# Substitutions in a nanobody directed at a BACON domain-containing protein

The target was a BACON domain-containing protein, of which the sequence studied may represent a single domain.

Target sequence: MASGVYAKVDVASASTWETLVPVAGSGKTKVCTVNVCNRTSGNITVRLALASTTTVADADHIEYGVTLPANGVLERTGIVVDETNGVQIWSSAVGISAVAYGIDGNA

The binder was a nanobody (VHH) of 117 residues.

Starting design: QVQLQESGGGLVEAGGSLRLSCLGSGLISNFHFIGWFRQAPGKEREFVASIYMSDDVTNYADSVKGRFTISRDNAKNTVYLQMSSLKPEDTAVYYCAGVTKKFEPVWGQGTQVTVSS

Computed backbone of the complex, before any changes:
Amino acid sequence: MASGVYAKVDVASASTWETLVPVAGSGKTKVCTVNVCNRTSGNITVRLALASTTTVADADHIEYGVTLPANGVLERTGIVVDETNGVQIWSSAVGISAVAYGIDGNA
Amino acid sequence: QVQLQESGGGLVEAGGSLRLSCLGSGLISNFHFIGWFRQAPGKEREFVASIYMSDDVTNYADSVKGRFTISRDNAKNTVYLQMSSLKPEDTAVYYCAGVTKKFEPVWGQGTQVTVSS
Repeated sequence: MASGVYAKVDVASASTWETLVPVAGSGKTKVCTVNVCNRTSGNITVRLALASTTTVADADHIEYGVTLPANGVLERTGIVVDETNGVQIWSSAVGISAVAYGIDGNA
Repeated sequence: QVQLQESGGGLVEAGGSLRLSCLGSGLISNFHFIGWFRQAPGKEREFVASIYMSDDVTNYADSVKGRFTISRDNAKNTVYLQMSSLKPEDTAVYYCAGVTKKFEPVWGQGTQVTVSS
């Protein structure tokens, strides 16, 4: 995948980890920004992690339980995806949209 | 297509300072972010620093935190990397790169920084 938009999704299931940006190819990196938007009128809790799969350990978290109010947003910059670390996303309810974008670090 | 052009590279002694410039052929405010990457001989290119055009939020690689500062000057259409306390391991080709508001990646051609001991 060339640089630019890496993912543009609605979270499919509540309280379930989903892969937003899969691990990069061998020896490859991506410098990503993740923007998360709560499209609902209620509070939704969001988690973000760096892990190779949706099996997320405590140490993998980069956001744990951030509460987004109605129409609230979260932006995380400077996330490095590599061959063992992809971006995993979790939300307490459906109605979250997420965009990941950035630039391939090794052209 | 907008272009980015680096300048300011050169030879500097360890402990010294150097400021890199990244000039845009189009407005840098049309980027989501612009950042610096570097590639030492025989190594993969690595992230150094970034700055977001909307709010000046910055991010740094751990290896440069406290020594390097990224900034911008919209009037000069330029992003800067102020490098201080330089070490021989900072020797690399430094690239300016960013993602436009149309989500298009743009890379500069690079400028050589050499830190002698």

Residues were numbered sequentially along each chain, not by an antibody scheme. The target site comprised strands bearing Val31, Thr33, Glu75, Thr77, Gly78 and Tyr101 to Asp104, together with nearby loops and the N-terminus. No laboratory measurement was made: all structures and outcomes were computed. Each variant was compared with the parent sequence, the best design up to that point, and was carried forward only if it improved on it.

## Glycine 98 to isoleucine

Gly98, in the binder's CDR3, only grazed target Ile103. Within the binder, the change to isoleucine decreased predicted affinity. No reliable pose emerged, possibly because a branched side chain crowded a position that previously had none.

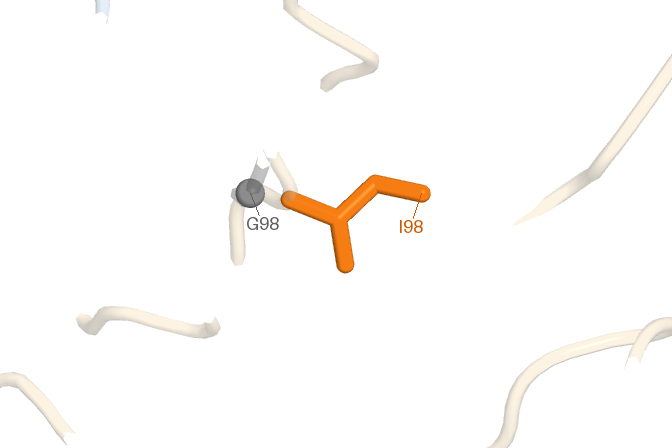
Glycine 98 to isoleucine on the parent's pose, with old side chains gray, new ones orange and target residues blue, although none lies close enough to appear here. Throughout, dashed lines are the polar contacts of just the one model drawn; the text goes by what most predictions agree on, which may be fewer bonds.

## Phenylalanine 33 to leucine and valine 99 to asparagine

Phe33 in CDR1 lay against target Tyr101, Gly102 and Ile103, and Val99 in CDR3 shared the last two. Taken as a whole, the variant was predicted to bind less tightly than the parent sequence. Its placement was uncertain. Losing a ring or introducing an amide could each have weakened this largely nonpolar contact.

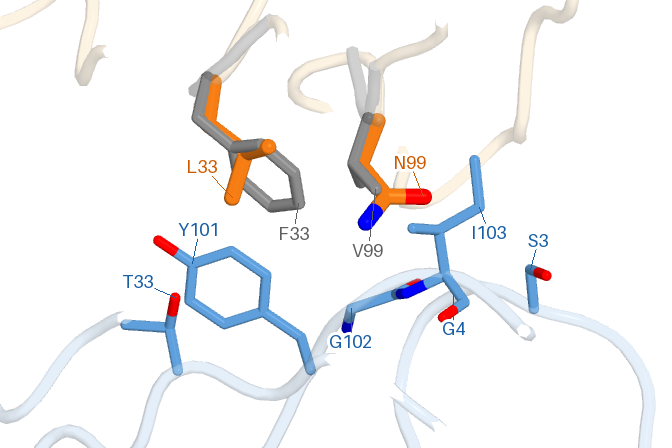
Phenylalanine 33 to leucine and valine 99 to asparagine on the parent's pose, near target Tyr101, Gly102 and Ile103.

## Tyrosine 52 to phenylalanine

Tyr52 in CDR2 hydrogen-bonded to target Thr33 and rested against both it and Thr77. Replacement with phenylalanine hurt predicted binding. No dependable complex was obtained. Since only the hydroxyl had been removed, the bond to Thr33 probably mattered.

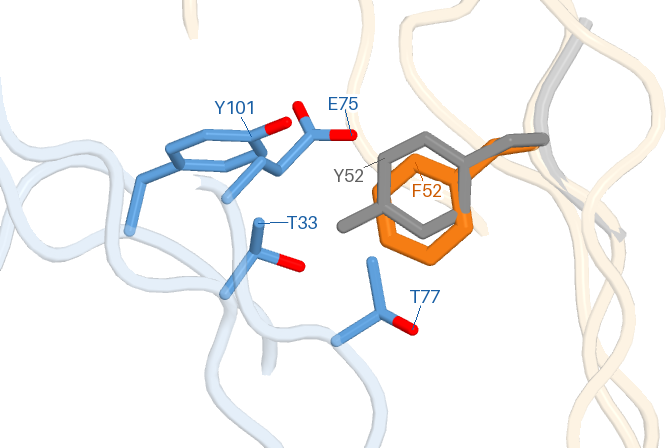
Tyrosine 52 to phenylalanine on the parent's pose, near target Thr33 and Thr77.

## Proline 105 to glutamine

Pro105 in CDR3 touched target Ser3 and Ile103. Within the binder, the change to glutamine increased predicted affinity, and this variant became the parent sequence.

Gln105 formed a main-chain hydrogen bond with target Ala2, bonded to the backbones of Ser3 and Asp104 and to the side chains of Tyr6 and Asp104, and lay against Gly4 and Ile103. The binder's Gln1 and Glu104 also reached target Met1. Proline has neither a backbone NH nor a polar side chain, and supplying both probably helped secure the target's N-terminus.

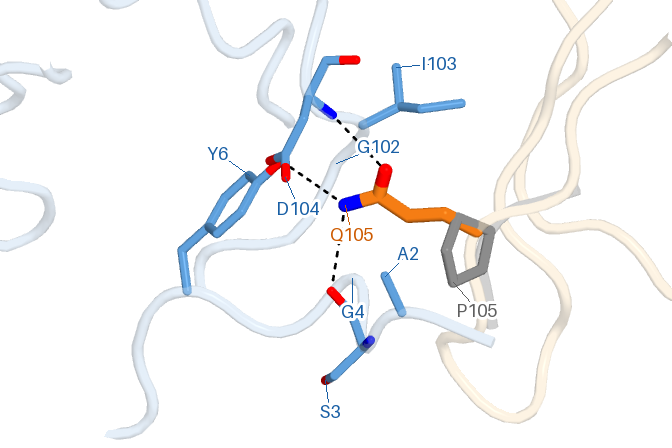
Proline 105 to glutamine, with target Ala2, Ser3, Tyr6, Ile103 and Asp104.

## Phenylalanine 33 to histidine

The binder's Phe33 covered target Tyr101, Gly102 and Ile103. Taken alone, the histidine variant was expected to bind much less tightly than the parent sequence. It could not be placed with confidence, suggesting that a smaller, more polar ring suited this patch poorly.

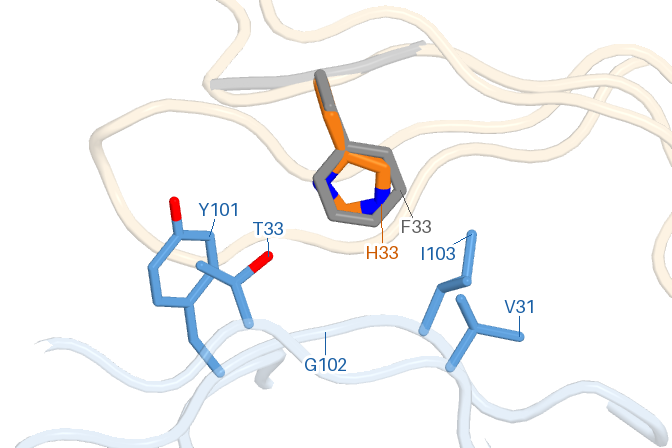
Phenylalanine 33 to histidine on the parent's pose, near target Tyr101, Gly102 and Ile103.

## Glutamine 105 to histidine

The binder's Gln105 linked the target's N-terminus with Asp104 through hydrogen bonds. Histidine here greatly hurt predicted binding. No reliable pose remained. Although imidazole can donate and accept hydrogen bonds, its rigid ring may not have reached the same partners.

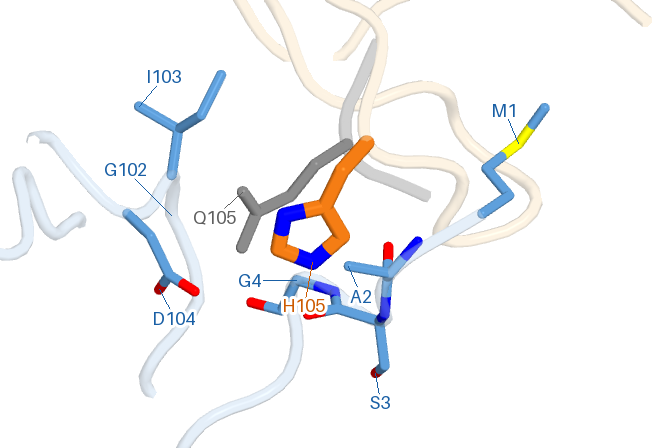
Glutamine 105 to histidine on the parent's pose, near target Ala2, Ser3 and Asp104.

## Glutamine 105 to arginine

Gln105 had bonded to target Ala2, Ser3, Tyr6 and Asp104. Within the binder, the change to arginine sharply decreased predicted affinity. The complex was poorly defined despite the possibility of a salt bridge to Asp104. Arginine may have been too long, and its side chain cannot accept hydrogen bonds as an amide does.

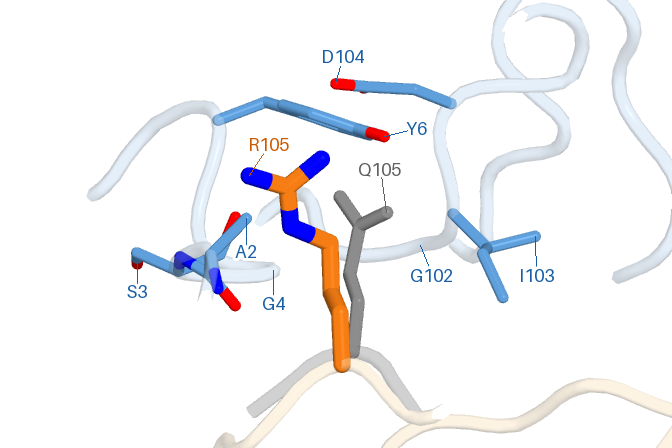
Glutamine 105 to arginine on the parent's pose, near target Ser3, Tyr6 and Asp104.

## Glycine 98 to valine

The binder's Gly98 made marginal contact with target Ile103. Taken alone, the valine variant was predicted to bind far less tightly than the parent sequence. As with isoleucine, no trustworthy pose resulted. So slight a contact did not explain this, but both branched residues may have distorted the base of CDR3.

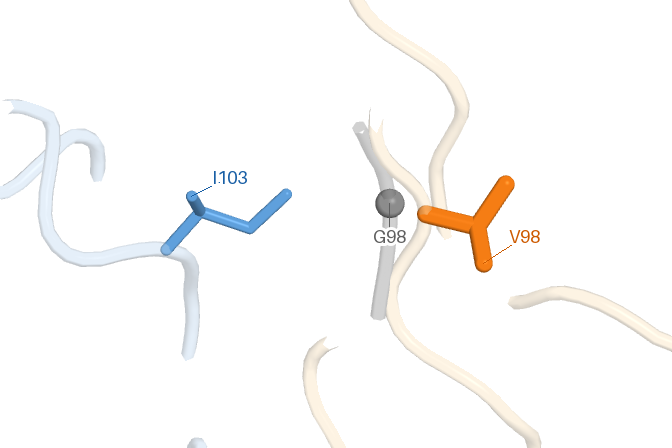
Glycine 98 to valine, with target Ile103.

## Phenylalanine 33 to methionine and glutamine 105 to isoleucine

In the binder, Phe33 covered target Tyr101 to Ile103, while Gln105 bonded to the target's N-terminus and Asp104. Together, the substitutions severely hurt predicted binding. The binder had no clear placement. An aromatic ring and a hydrogen-bonding amide had been lost at once, and either loss could have been responsible.

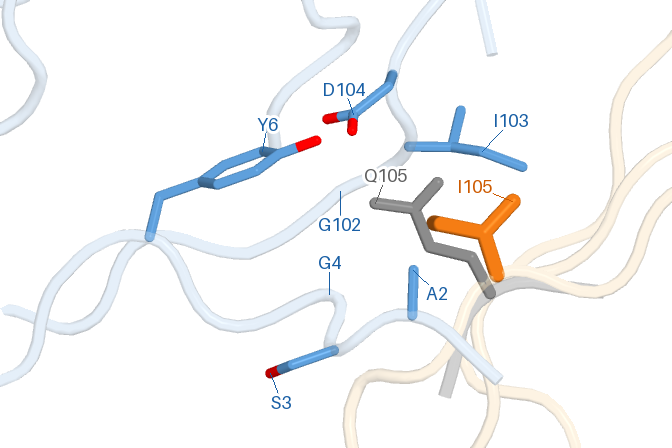
Glutamine 105 to isoleucine on the parent's pose, near target Ser3, Tyr6 and Asp104.

## Valine 99 to isoleucine and phenylalanine 103 to tyrosine

In CDR3, Val99 touched target Gly102 and Ile103, while Phe103 lay against target Val5 and Tyr101 and shared a main-chain hydrogen bond with Gly4. Within the binder, the paired change increased predicted affinity, and both substitutions entered the parent sequence.

Ile99 additionally reached target Gly4 and Tyr101, whereas Tyr103 kept its predecessor's contacts. The binder's Ala97 gained contact with Ile103, and its Gln1 left Met1. Fuller packing by isoleucine was a plausible explanation, but neither substitution was tested separately.

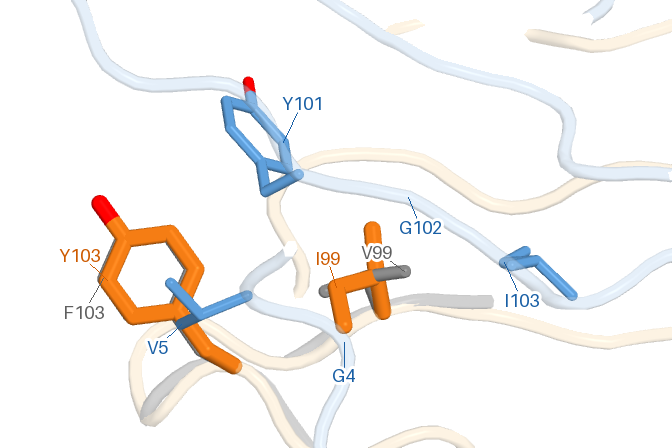
Valine 99 to isoleucine and phenylalanine 103 to tyrosine, with target Gly4, Val5, Tyr101, Gly102 and Ile103.

## Asparagine 59 to leucine

Asn59 in CDR2 hydrogen-bonded to target Thr77 and touched Gly78. Taken alone, the leucine variant was expected to bind much less tightly than the parent sequence. No convincing pose was found. Leucine is similar in size but nonpolar, so it probably deprived the threonine of a partner.

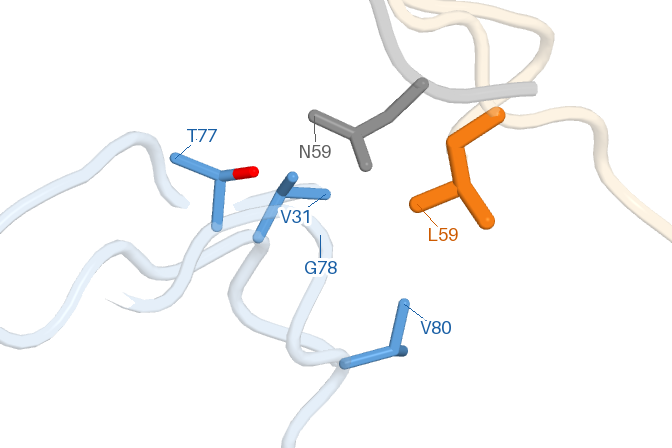
Asparagine 59 to leucine, with target Thr77 and Gly78.

## Tyrosine 52 to phenylalanine and isoleucine 99 to valine

The binder's Tyr52 bonded to target Thr33 and touched Thr77, while Ile99 spanned target Gly4 and Tyr101 to Ile103. This combination hurt predicted binding.

Phe52 still rested on both threonines but formed no hydrogen bond, and Val99 no longer reached Gly4. Elsewhere, the binder's Asn59 left Gly78, and its Arg45 exchanged a backbone hydrogen bond to Asn106 for contact with Gly105. The result was consistent with the earlier removal of the hydroxyl, although reduced packing at position 99 may also have contributed.

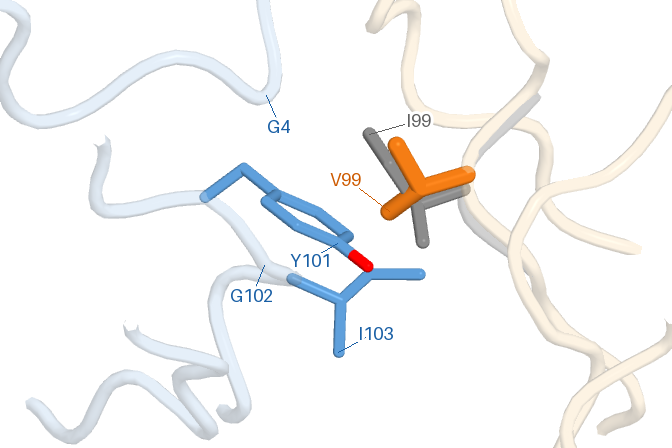
Isoleucine 99 to valine, with target Gly4, Tyr101, Gly102 and Ile103.

## Tyrosine 52 to histidine

Tyr52 offered both a hydrogen bond to target Thr33 and packing against Thr33 and Thr77. Within the binder, the change to histidine increased predicted affinity, and the variant became the parent sequence.

His52 kept the bond to Thr33 and the contact with Thr77, while the binder's His32 gained a hydrogen bond to target Tyr101. Unlike phenylalanine, histidine preserved a polar partner for the threonine, and its smaller ring may have let CDR1 settle more favorably.

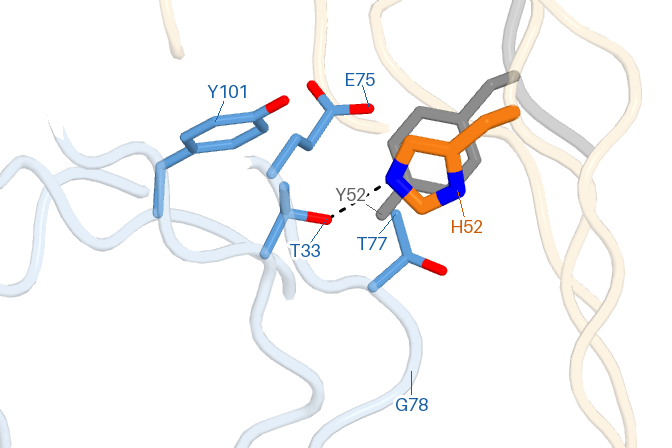
Tyrosine 52 to histidine, with target Thr33, Thr77 and Tyr101.

## Phenylalanine 33 to isoleucine and valine 57 to glycine

The binder's Phe33 now contacted target Val31 as well as Tyr101 to Ile103, whereas Val57 in CDR2 merely brushed Thr77. Taken as a whole, the variant was predicted to bind far less tightly than the parent sequence. Its pose was unresolved. Loss of the ring or a loosened CDR2 could each have contributed.

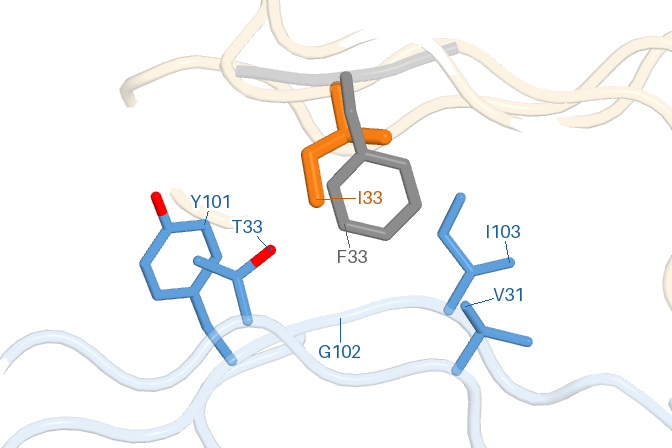
Phenylalanine 33 to isoleucine, with target Val31, Tyr101, Gly102 and Ile103.

## Tyrosine 103 to isoleucine

Tyr103 in CDR3 lay against target Val5 and Tyr101, with its main chain bonded to Gly4. Isoleucine here greatly hurt predicted binding. No reliable complex emerged. Since phenylalanine and tyrosine had made the same contacts, the aromatic ring was probably the important feature.

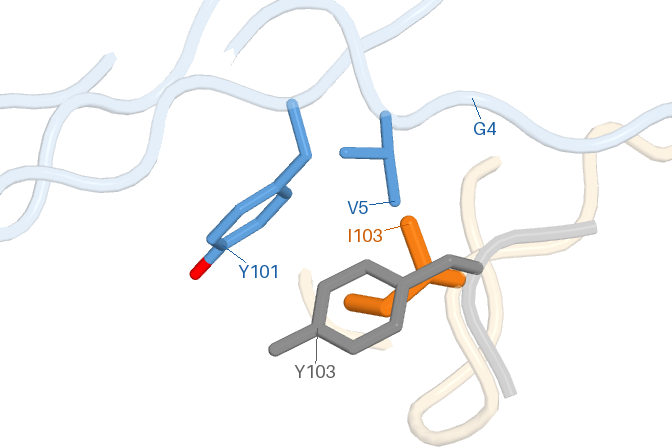
Tyrosine 103 to isoleucine, with target Gly4, Val5 and Tyr101.

## Phenylalanine 33 to tyrosine

Phe33 sat against target Val31, Tyr101, Gly102 and Ile103. Within the binder, the change to tyrosine decreased predicted affinity.

Tyr33 hydrogen-bonded to the backbones of Val31 and Ile103 but no longer packed against Val31 or Tyr101. The binder's His32 lost its bond to Tyr101, although its Glu44 gained one to Asn106. Accommodating the hydroxyl apparently cost more than the new bonds returned.

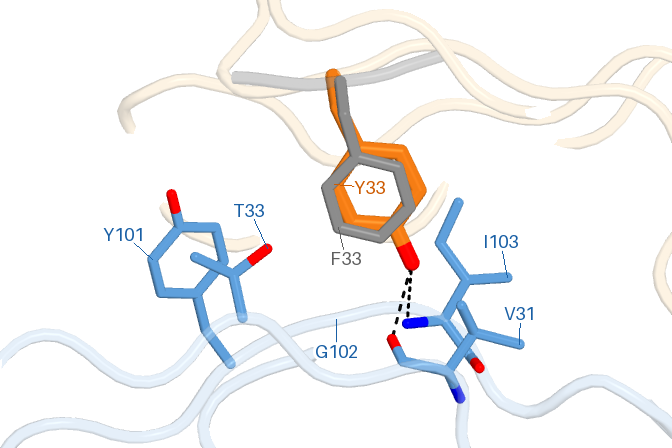
Phenylalanine 33 to tyrosine, with target Val31, Tyr101, Gly102 and Ile103.

## Phenylalanine 33 to isoleucine

The binder's Phe33 bridged target Val31 and Tyr101 to Ile103. Taken alone, the isoleucine variant was expected to bind much less tightly than the parent sequence. Again no pose was dependable, so this substitution sufficed for a large loss without any change at Val57. Hydrophobicity without a broad, flat ring seemed inadequate here.

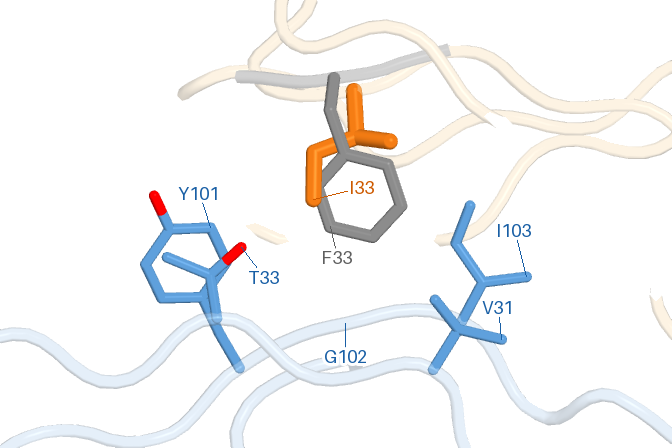
Phenylalanine 33 to isoleucine, with target Val31, Thr33, Tyr101 and Ile103.

## Aspartate 55 to tyrosine and alanine 97 to methionine

Asp55 in CDR2 lay near the like-charged target Glu75, and Ala97 in CDR3 touched target Ile103. Together, the substitutions severely hurt predicted binding. The binder could not be confidently positioned. Any relief of charge repulsion may have been outweighed by added bulk, but the two effects could not be separated.

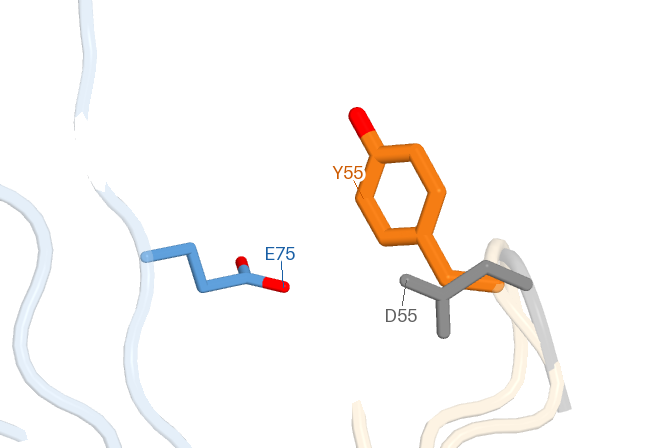
Aspartate 55 to tyrosine on the parent's pose, near target Glu75.

## The resulting design and the target's preferences

The best design carried four substitutions: tyrosine 52 to histidine, valine 99 to isoleucine, phenylalanine 103 to tyrosine and proline 105 to glutamine. Its predicted binding was far better than that of the starting design, although confidence in the interface was only moderate.

Final design: QVQLQESGGGLVEAGGSLRLSCLGSGLISNFHFIGWFRQAPGKEREFVASIHMSDDVTNYADSVKGRFTISRDNAKNTVYLQMSSLKPEDTAVYYCAGITKKYEQVWGQGTQVTVSS

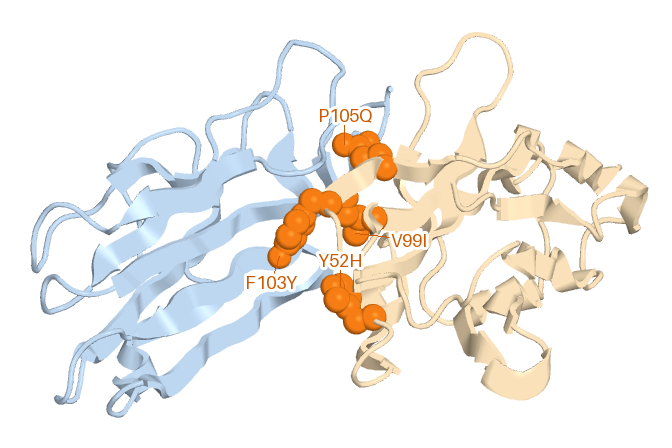
The final complex, with the target pale blue, the binder pale orange and side chains differing from the start as orange spheres.

The predictions favored a nonpolar center over target Val31 and Tyr101 to Ile103, with phenylalanine at binder position 33, an aromatic ring at 103 and, less certainly, isoleucine at 99. Framework residues Phe37, Phe47 and Trp107 added to this packing but were never varied. Around the center, they favored compact hydrogen-bonding side chains: histidine at 52 for target Thr33, asparagine at 59 for Thr77, and glutamine at 105 for the backbone of the N-terminus and Asp104.

They disfavored branched residues in place of the binder's Gly98, every replacement tried for Phe33, nonpolar residues at 52 or 59, isoleucine at 103, and histidine or arginine at 105. Whether removing the charge at 55 alone would help remained unresolved.